Q: An arginine on one of the target's helices meets acidic, polar and greasy binder side chains all at once. The target is an N-acetyltransferase from Alphaproteobacteria: MPEDAAQLLDLIRQHALFERATARVTEAGLVSILSTDKPLTHLIVAEDGKSLIGYAAVTFDYALWTVCRFAHLDCLFVRETARGQGIGKRLFERACLLAEEDGAERIEWQTPSWNLDAIRFYQREGGTGQPKIRFSRHVNQPEGSGGSGRH

The starting design is a 93-residue minibinder: DRDRDRERRSYGDVEYVLREVDNVVRIDILDRDGRPIRGEFINVRVPDRNGRVRVREVARSPGYRIDRGFRPDATLDEIEDRALDVIRDRFAR

Structure prediction before any mutation:
Amino acid sequence: MPEDAAQLLDLIRQHALFERATARVTEAGLVSILSTDKPLTHLIVAEDGKSLIGYAAVTFDYALWTVCRFAHLDCLFVRETARGQGIGKRLFERACLLAEEDGAERIEWQTPSWNLDAIRFYQREGGTGQPKIRFSRHVNQPEGSGGSGRH
Amino acid sequence: DRDRDRERRSYGDVEYVLREVDNVVRIDILDRDGRPIRGEFINVRVPDRNGRVRVREVARSPGYRIDRGFRPDATLDEIEDRALDVIRDRFAR
């Protein structure tokens, strides 16, 4: 619901801080995601009364080699004060169910190698880990960079 | 694995299995090989079944749903009974 946006943003920022990163999403961006019928990211929340205490985000992709739709568990986070109560497992199970509902044959995710607690949790939940190097590169051209005419 | 949650059931020529996923009882319609048929399922949502912490989607997802009318302590038999009309009407021949 759009009214979830403020608390969800706080959760996302805590999650990013825990992972030593910065979240760029805005409250307005979240309201848009929460208000659309066909979001690019699918959100699940855990709530205790009026408080959001955790969330998961699921996205989808297509695998050419196996000709299948699959899901990414993009985010899974529980507030520090709410950990140890099985909420992460509940969020994970619901993310898996959502992936099945949307026709995905599997769900994939990543966690930093330093996060031993997350690795142990995912192994208990049946995840099979594989080491890989994740590469990234900007594909956008900043204003003027591609036609700099240094030229 | 989930033997307690995945006992096969039948109604007429329709076979199905129930499993609990958090506060959702998922009913999968099975093909002749005992495999879930893609896109043929019922999700029965039972609020507060796993305590006062609720887990919910915040965006719609497709699929057939029964989203109301259950106590948190509803038995699997009660949940199945409410789904039988949907099974009969949508999946049985």

How do the two fit together?

A: That arginine is the target's R94. Binder residues 21–24 lie against its helix, while binder residues 54–58 pair with the target strand spanning L43 to E47. All structures and binding changes here are computational predictions, with nothing measured in a lab.

Q: Binder V53 rests against target D48, I53 and I87, and its backbone bonds to R90. Does V53E gain or lose affinity?

A: It loses predicted affinity, and no reliable pose emerges. A carboxylate probably suits neither the greasy isoleucines nor acidic D48.

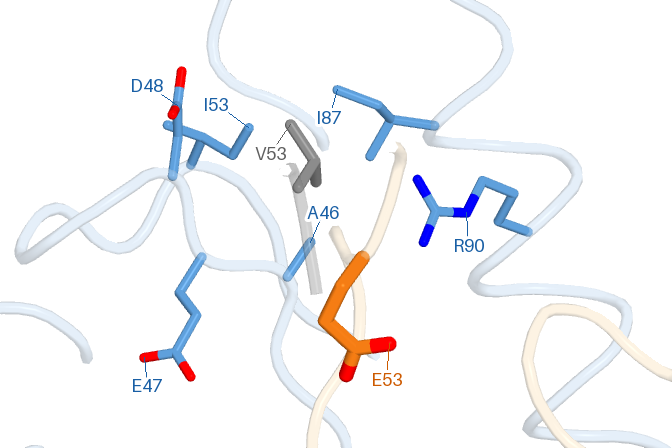
V53E, overlaid on the earlier pose near D48, I53 and I87, with the old side chain gray, the new one orange and target residues blue. These views use one predicted model apiece and draw its polar contacts as dashes; the text goes by what most predictions agree on, which may be fewer bonds.

Q: Binder D22 forms salt bridges with target R90 and R94, and binder R45 sits near the like charge of R94. Does D22H with R45Y compromise binding?

A: No, predicted binding is about level. H22 only grazes target E93, while Y45 lies against R94, L97 and E101, hydrogen-bonding to the last. Gains and losses may cancel. The starting design remains the current lead.

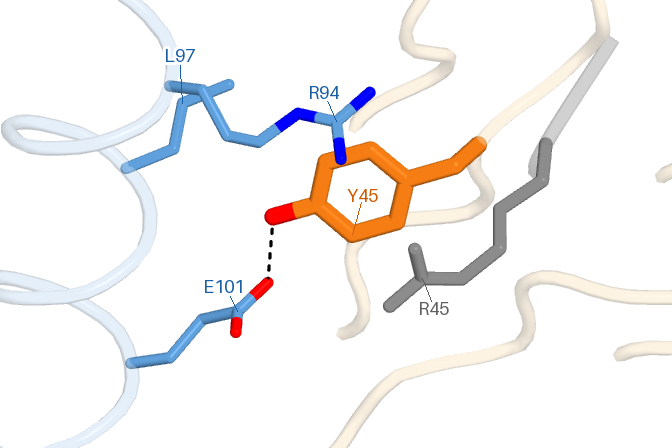
R45Y beside target R94, L97 and E101.

Q: Would D22R, at that same salt-bridging position, bind better or worse?

A: Worse, by prediction, with no dependable pose. Target R90 and R94 likely repel another arginine.

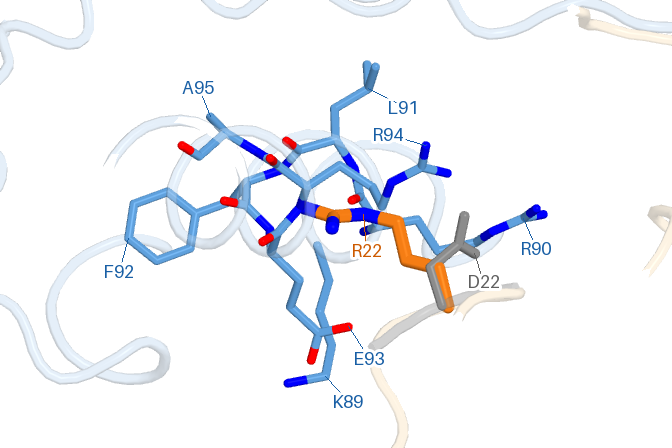
D22R overlaid on the earlier pose, near target R90, E93 and R94.

Q: Binder V55 nestles against target A46, R90 and R94, while A59 just brushes P39 and L43. Does V55I with A59T loosen the hold?

A: No, the predicted hold is firmer, and this becomes the current lead. I55 also reaches target L91. T59 contacts I33, L34, P39, H42 and L43, and hydrogen-bonds to the L43 backbone. Both seem to fill spare room, though their contributions cannot be separated.

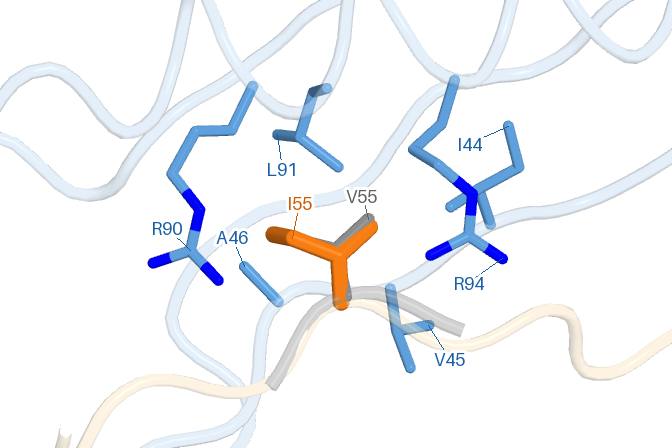
V55I among target A46, R90, L91 and R94.

Q: Binder R2 has no lasting target contact, and R54 pairs with target E47 through the backbone. Does R2W with R54K gain or lose affinity?

A: Neither; predicted affinity is about unchanged, so neither mutation is kept. W2 also makes no lasting contact, and K54 preserves both charge and backbone pairing.

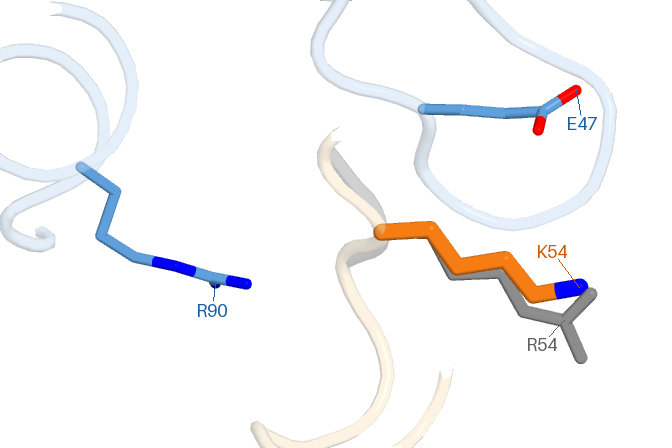
R54K near target E47 and R90.

Q: Binder I55 sits between the target's strand and helix, and T59 bonds to the backbone of target L43. Does I55W with T59S compromise binding?

A: Yes, predicted binding is far worse, with no trustworthy pose. Tryptophan may be too bulky for the pocket, and serine lacks threonine's methyl group. Either could be responsible.

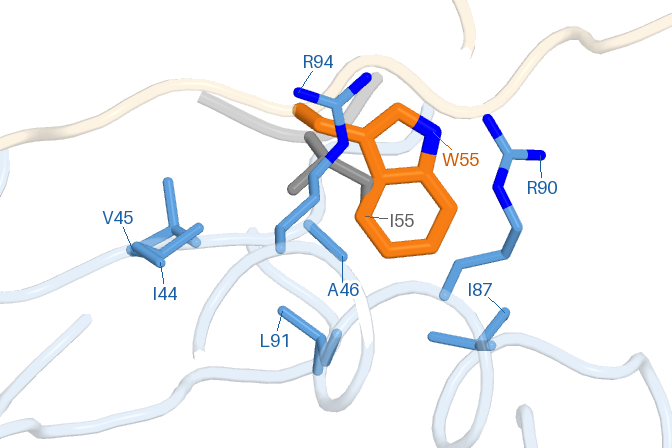
I55W with target A46, R90, L91 and R94.

Q: Binder R54 still meets target E47 backbone to backbone. Would R54N bind better or worse?

A: Better, in the prediction, making it the current lead. N54 keeps the same pairing, so its own contacts don't explain the gain. Binder I55 and E57 now touch target I44, and binder R38 forms a salt bridge with D102, perhaps reflecting a small shift in seating.

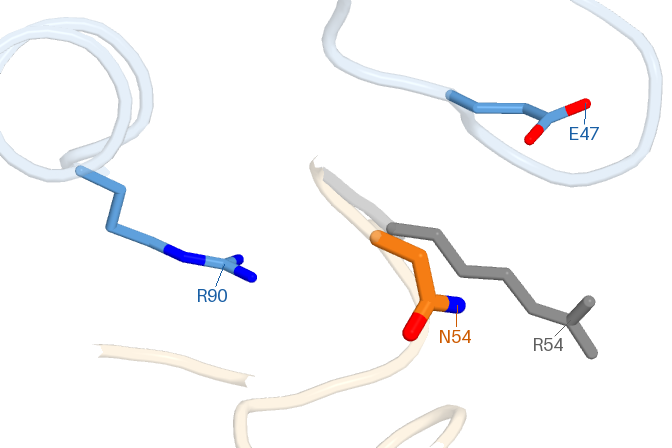
R54N near target E47 and R90.

Q: Binder V53 touches target D48, I53 and I87. Binder R60 lies along S35 to D37, salt-bridging D37. Does V53D with R60K loosen the hold?

A: Yes, the modelled hold weakens. K60 keeps the salt bridge, but D53 has no stable target contact. Given V53E, the acid at 53 is the likelier cause.

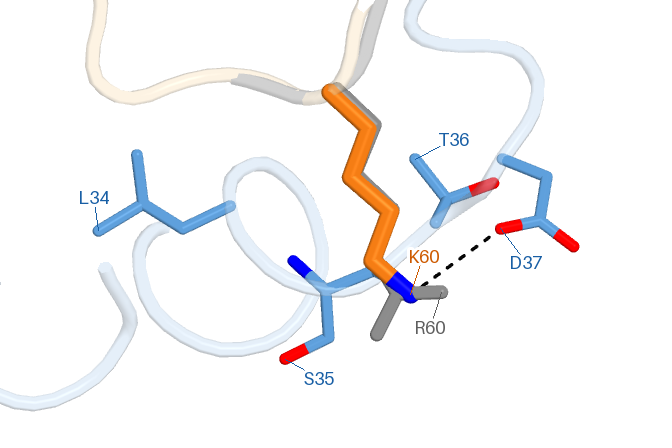
R60K beside target S35, T36 and D37.

Q: Binder N23 hydrogen-bonds to target R94, and V58 rests on L34, L43 and V45. Does N23D with V58L gain or lose affinity?

A: It gains predicted affinity, and both mutations enter the current lead. D23 forms salt bridges with target R90 and R94, while L58 keeps the greasy contacts and reaches D4. Better charge matching, fuller packing or both could account for it.

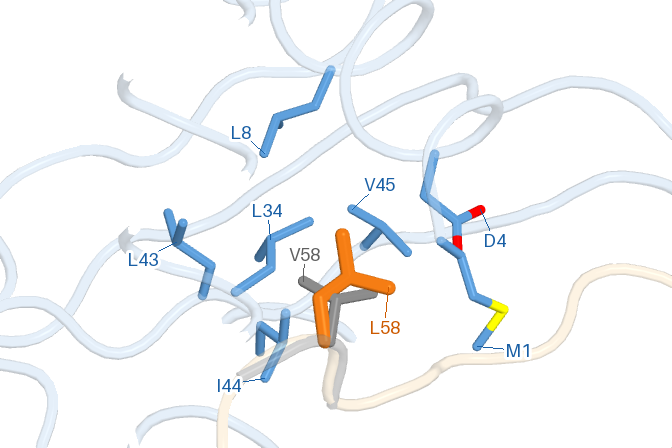
V58L among target D4, L34, L43 and V45.

Q: Binder R45 now has no regular target contact, and the N50 backbone bonds to target R90. Does R45Y with N50S compromise binding?

A: Yes, computed binding falls. Y45 only skims R94, S50 scarcely meets R90, and binder D23 loses its bridge to R94, though D22 gains one. The tyrosine's earlier packing does not recur, so it may depend on its surroundings.

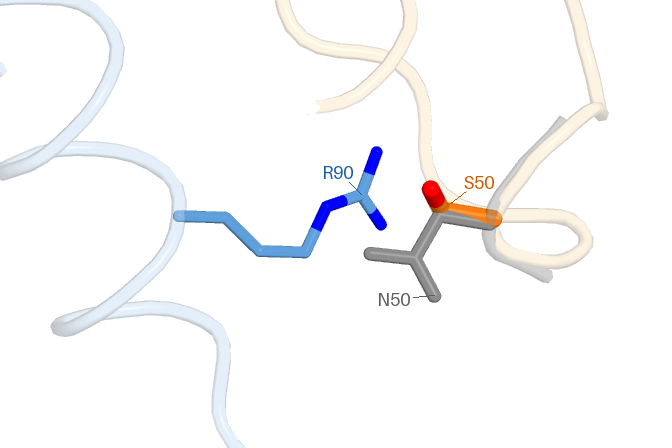
N50S near target R90.

Q: Binder R56 salt-bridges target D4 and E47 and pairs with the V45 backbone, while R60 leans on D37. Would R56H with R60N bind better or worse?

A: Worse, as modelled. H56 keeps the pairing and hydrogen-bonds to E47, but the salt bridges vanish. N60 still touches D37 and bonds to the T36 backbone. Losing positive charge beside these acids plausibly matters.

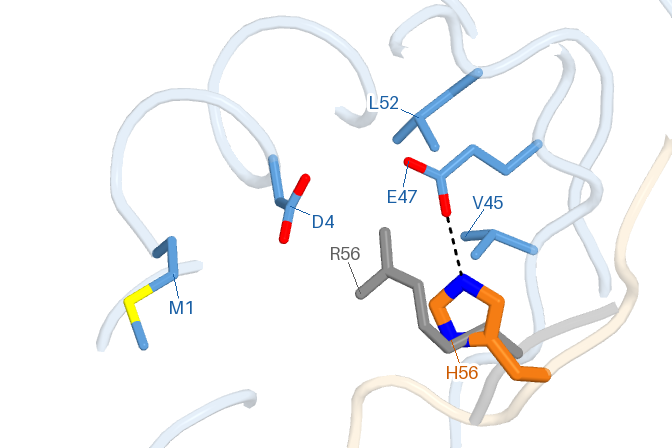
R56H near target D4, V45 and E47.

Q: Binder E57 touches target I44, close to the like charge of E101. T59 fits among I33, L34, P39, H42 and L43. Does E57D with T59V loosen the hold?

A: Yes, the predicted hold is reduced. D57 gains a salt bridge to R94 but leaves I44. V59 loses I33 and L43, having no hydroxyl for the hydrogen bond. That hydroxyl may matter, although it is not changed alone.

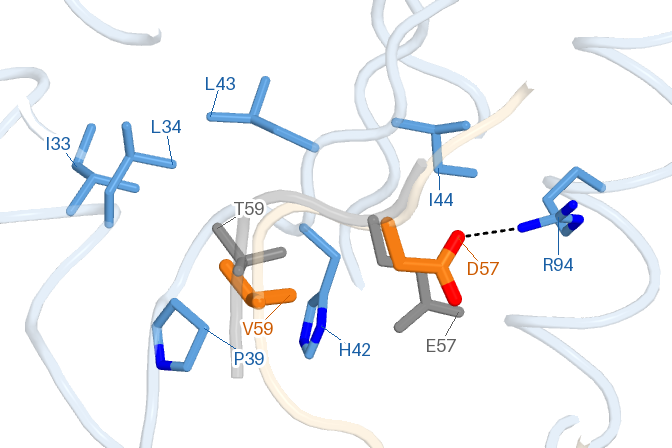
T59V and E57D with target I33, L43, I44 and R94.

Q: Binder N50 has its backbone bond to target R90. Does N50S alone gain or lose affinity?

A: It loses predicted affinity. S50 keeps that bond, so the contacts offer no explanation. Asparagine might favor the loop's shape.

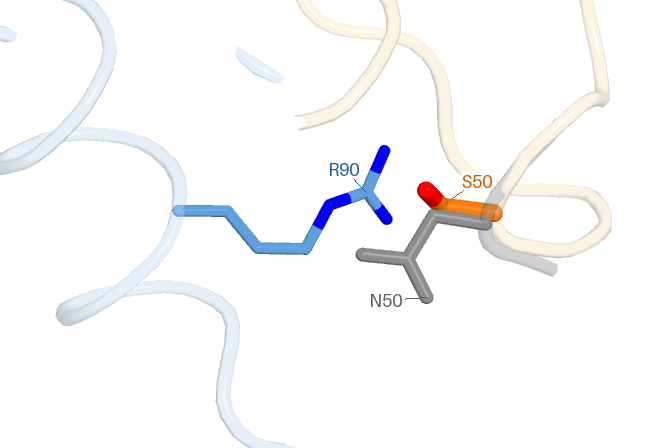
N50S with target R90.

Q: Binder R38 touches target G103 near positively charged R69, and I55 is enclosed by I44, A46, R90, L91 and R94. Does R38H with I55N compromise binding?

A: Yes, the predicted loss is large. H38 makes no persistent contact, and N55 turns up at target L34, implying a different pose. A polar amide probably suits the greasy pocket poorly, though H38 may contribute.

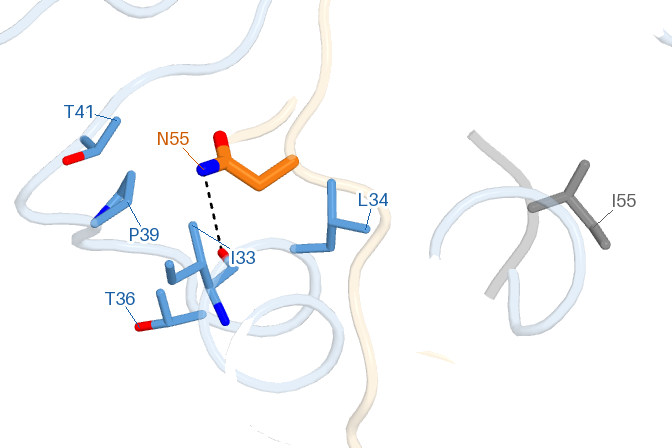
I55N near target I33, L34 and T36, with the old binder overlaid on the new pose.

Q: Binder R38 sits by target G103 and R69. Would R38M alone bind better or worse?

A: Worse, according to the prediction. M38 still touches G103 and removes the like-charge pairing, so the local contacts don't explain it. Binder V24 and R26 both lose target L97, suggesting an effect farther away.

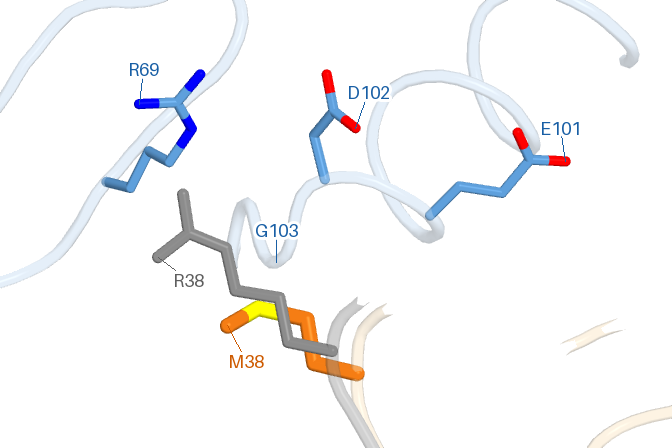
R38M near target R69, D102 and G103.

Q: Binder D22 salt-bridges target R90, and V24 covers R94 and L97. Does D22Y with V24Q loosen the hold?

A: Yes, the computed hold is weaker. Y22 lies against R90 and E93 without a salt bridge, and Q24 hydrogen-bonds to R94 but gives up L97. The new contacts apparently fail to repay those losses.

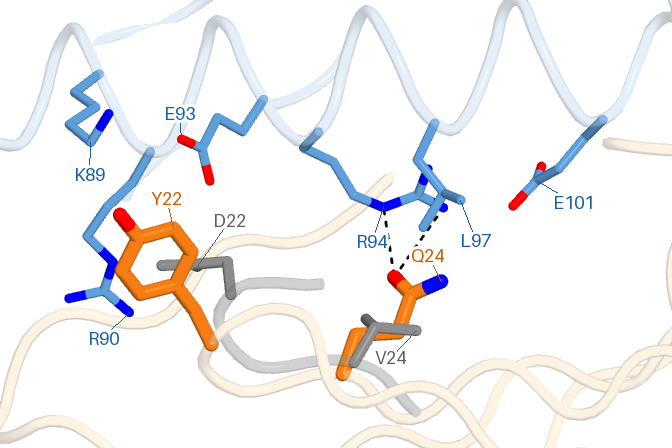
D22Y and V24Q along target R90, E93, R94 and L97.

Q: Binder R19 salt-bridges target E100, and V24 again rests on R94 and L97. Does R19K with V24E gain or lose affinity?

A: It loses predicted affinity. K19 has no consistent contact, and E24 bridges to R94 but leaves L97. Both variants that put a polar residue at 24 lose that leucine, which hints at a greasy preference, though each carries another mutation.

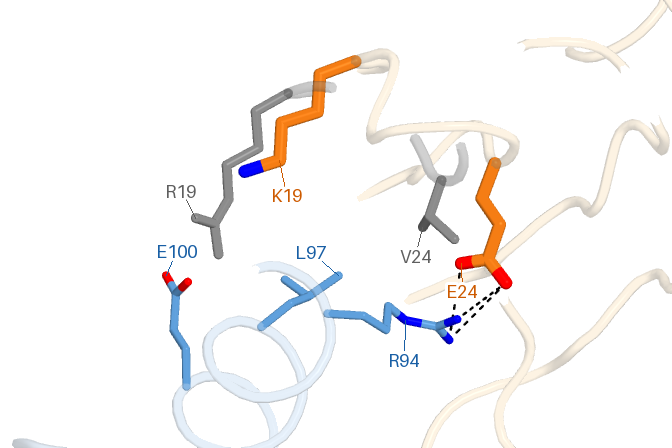
V24E and R19K near target R94, L97 and E100.

Q: Which design is best overall?

A: The one carrying N23D, R54N, V55I, V58L and A59T. It is predicted to bind far better than the start, with a confidently modelled interface. Its sequence is: DRDRDRERRSYGDVEYVLREVDDVVRIDILDRDGRPIRGEFINVRVPDRNGRVNIRELTRSPGYRIDRGFRPDATLDEIEDRALDVIRDRFAR

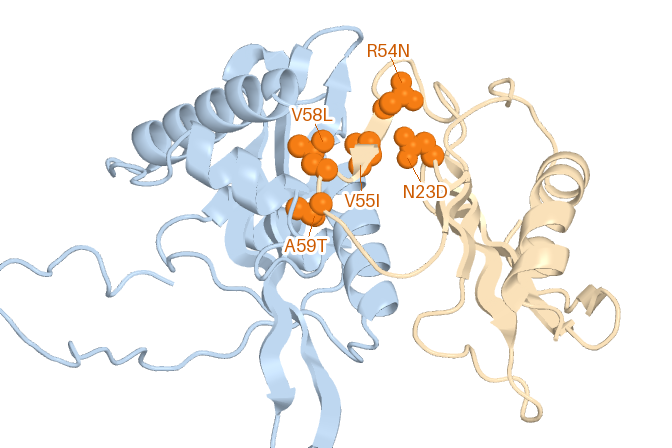
The final complex, with the target pale blue, the binder pale orange and side chains that differ from the start as orange spheres.

Q: What does this target want from a binder?

A: The predictions favor a strand paired with target L43 to E47 and anchored by modest greasy side chains: binder V53 against I53 and I87, I55 against I44, A46 and L91, and L58 against L34, L43 and V45. Threonine at 59 adds packing and a hydrogen bond, and valine at 24 covers target L97.

Around that core, they favor acids at binder 22 and 23 facing target R90 and R94, and arginines at 19 and 56 facing E100, D4 and E47. Binder R38, N50 and N54 are also preferred, for less evident reasons.

They disfavor an acid at 53 and arginine at 22. On the evidence of paired mutations, they also argue against very bulky or polar residues at 55, polar ones at 24, and replacing the threonine at 59.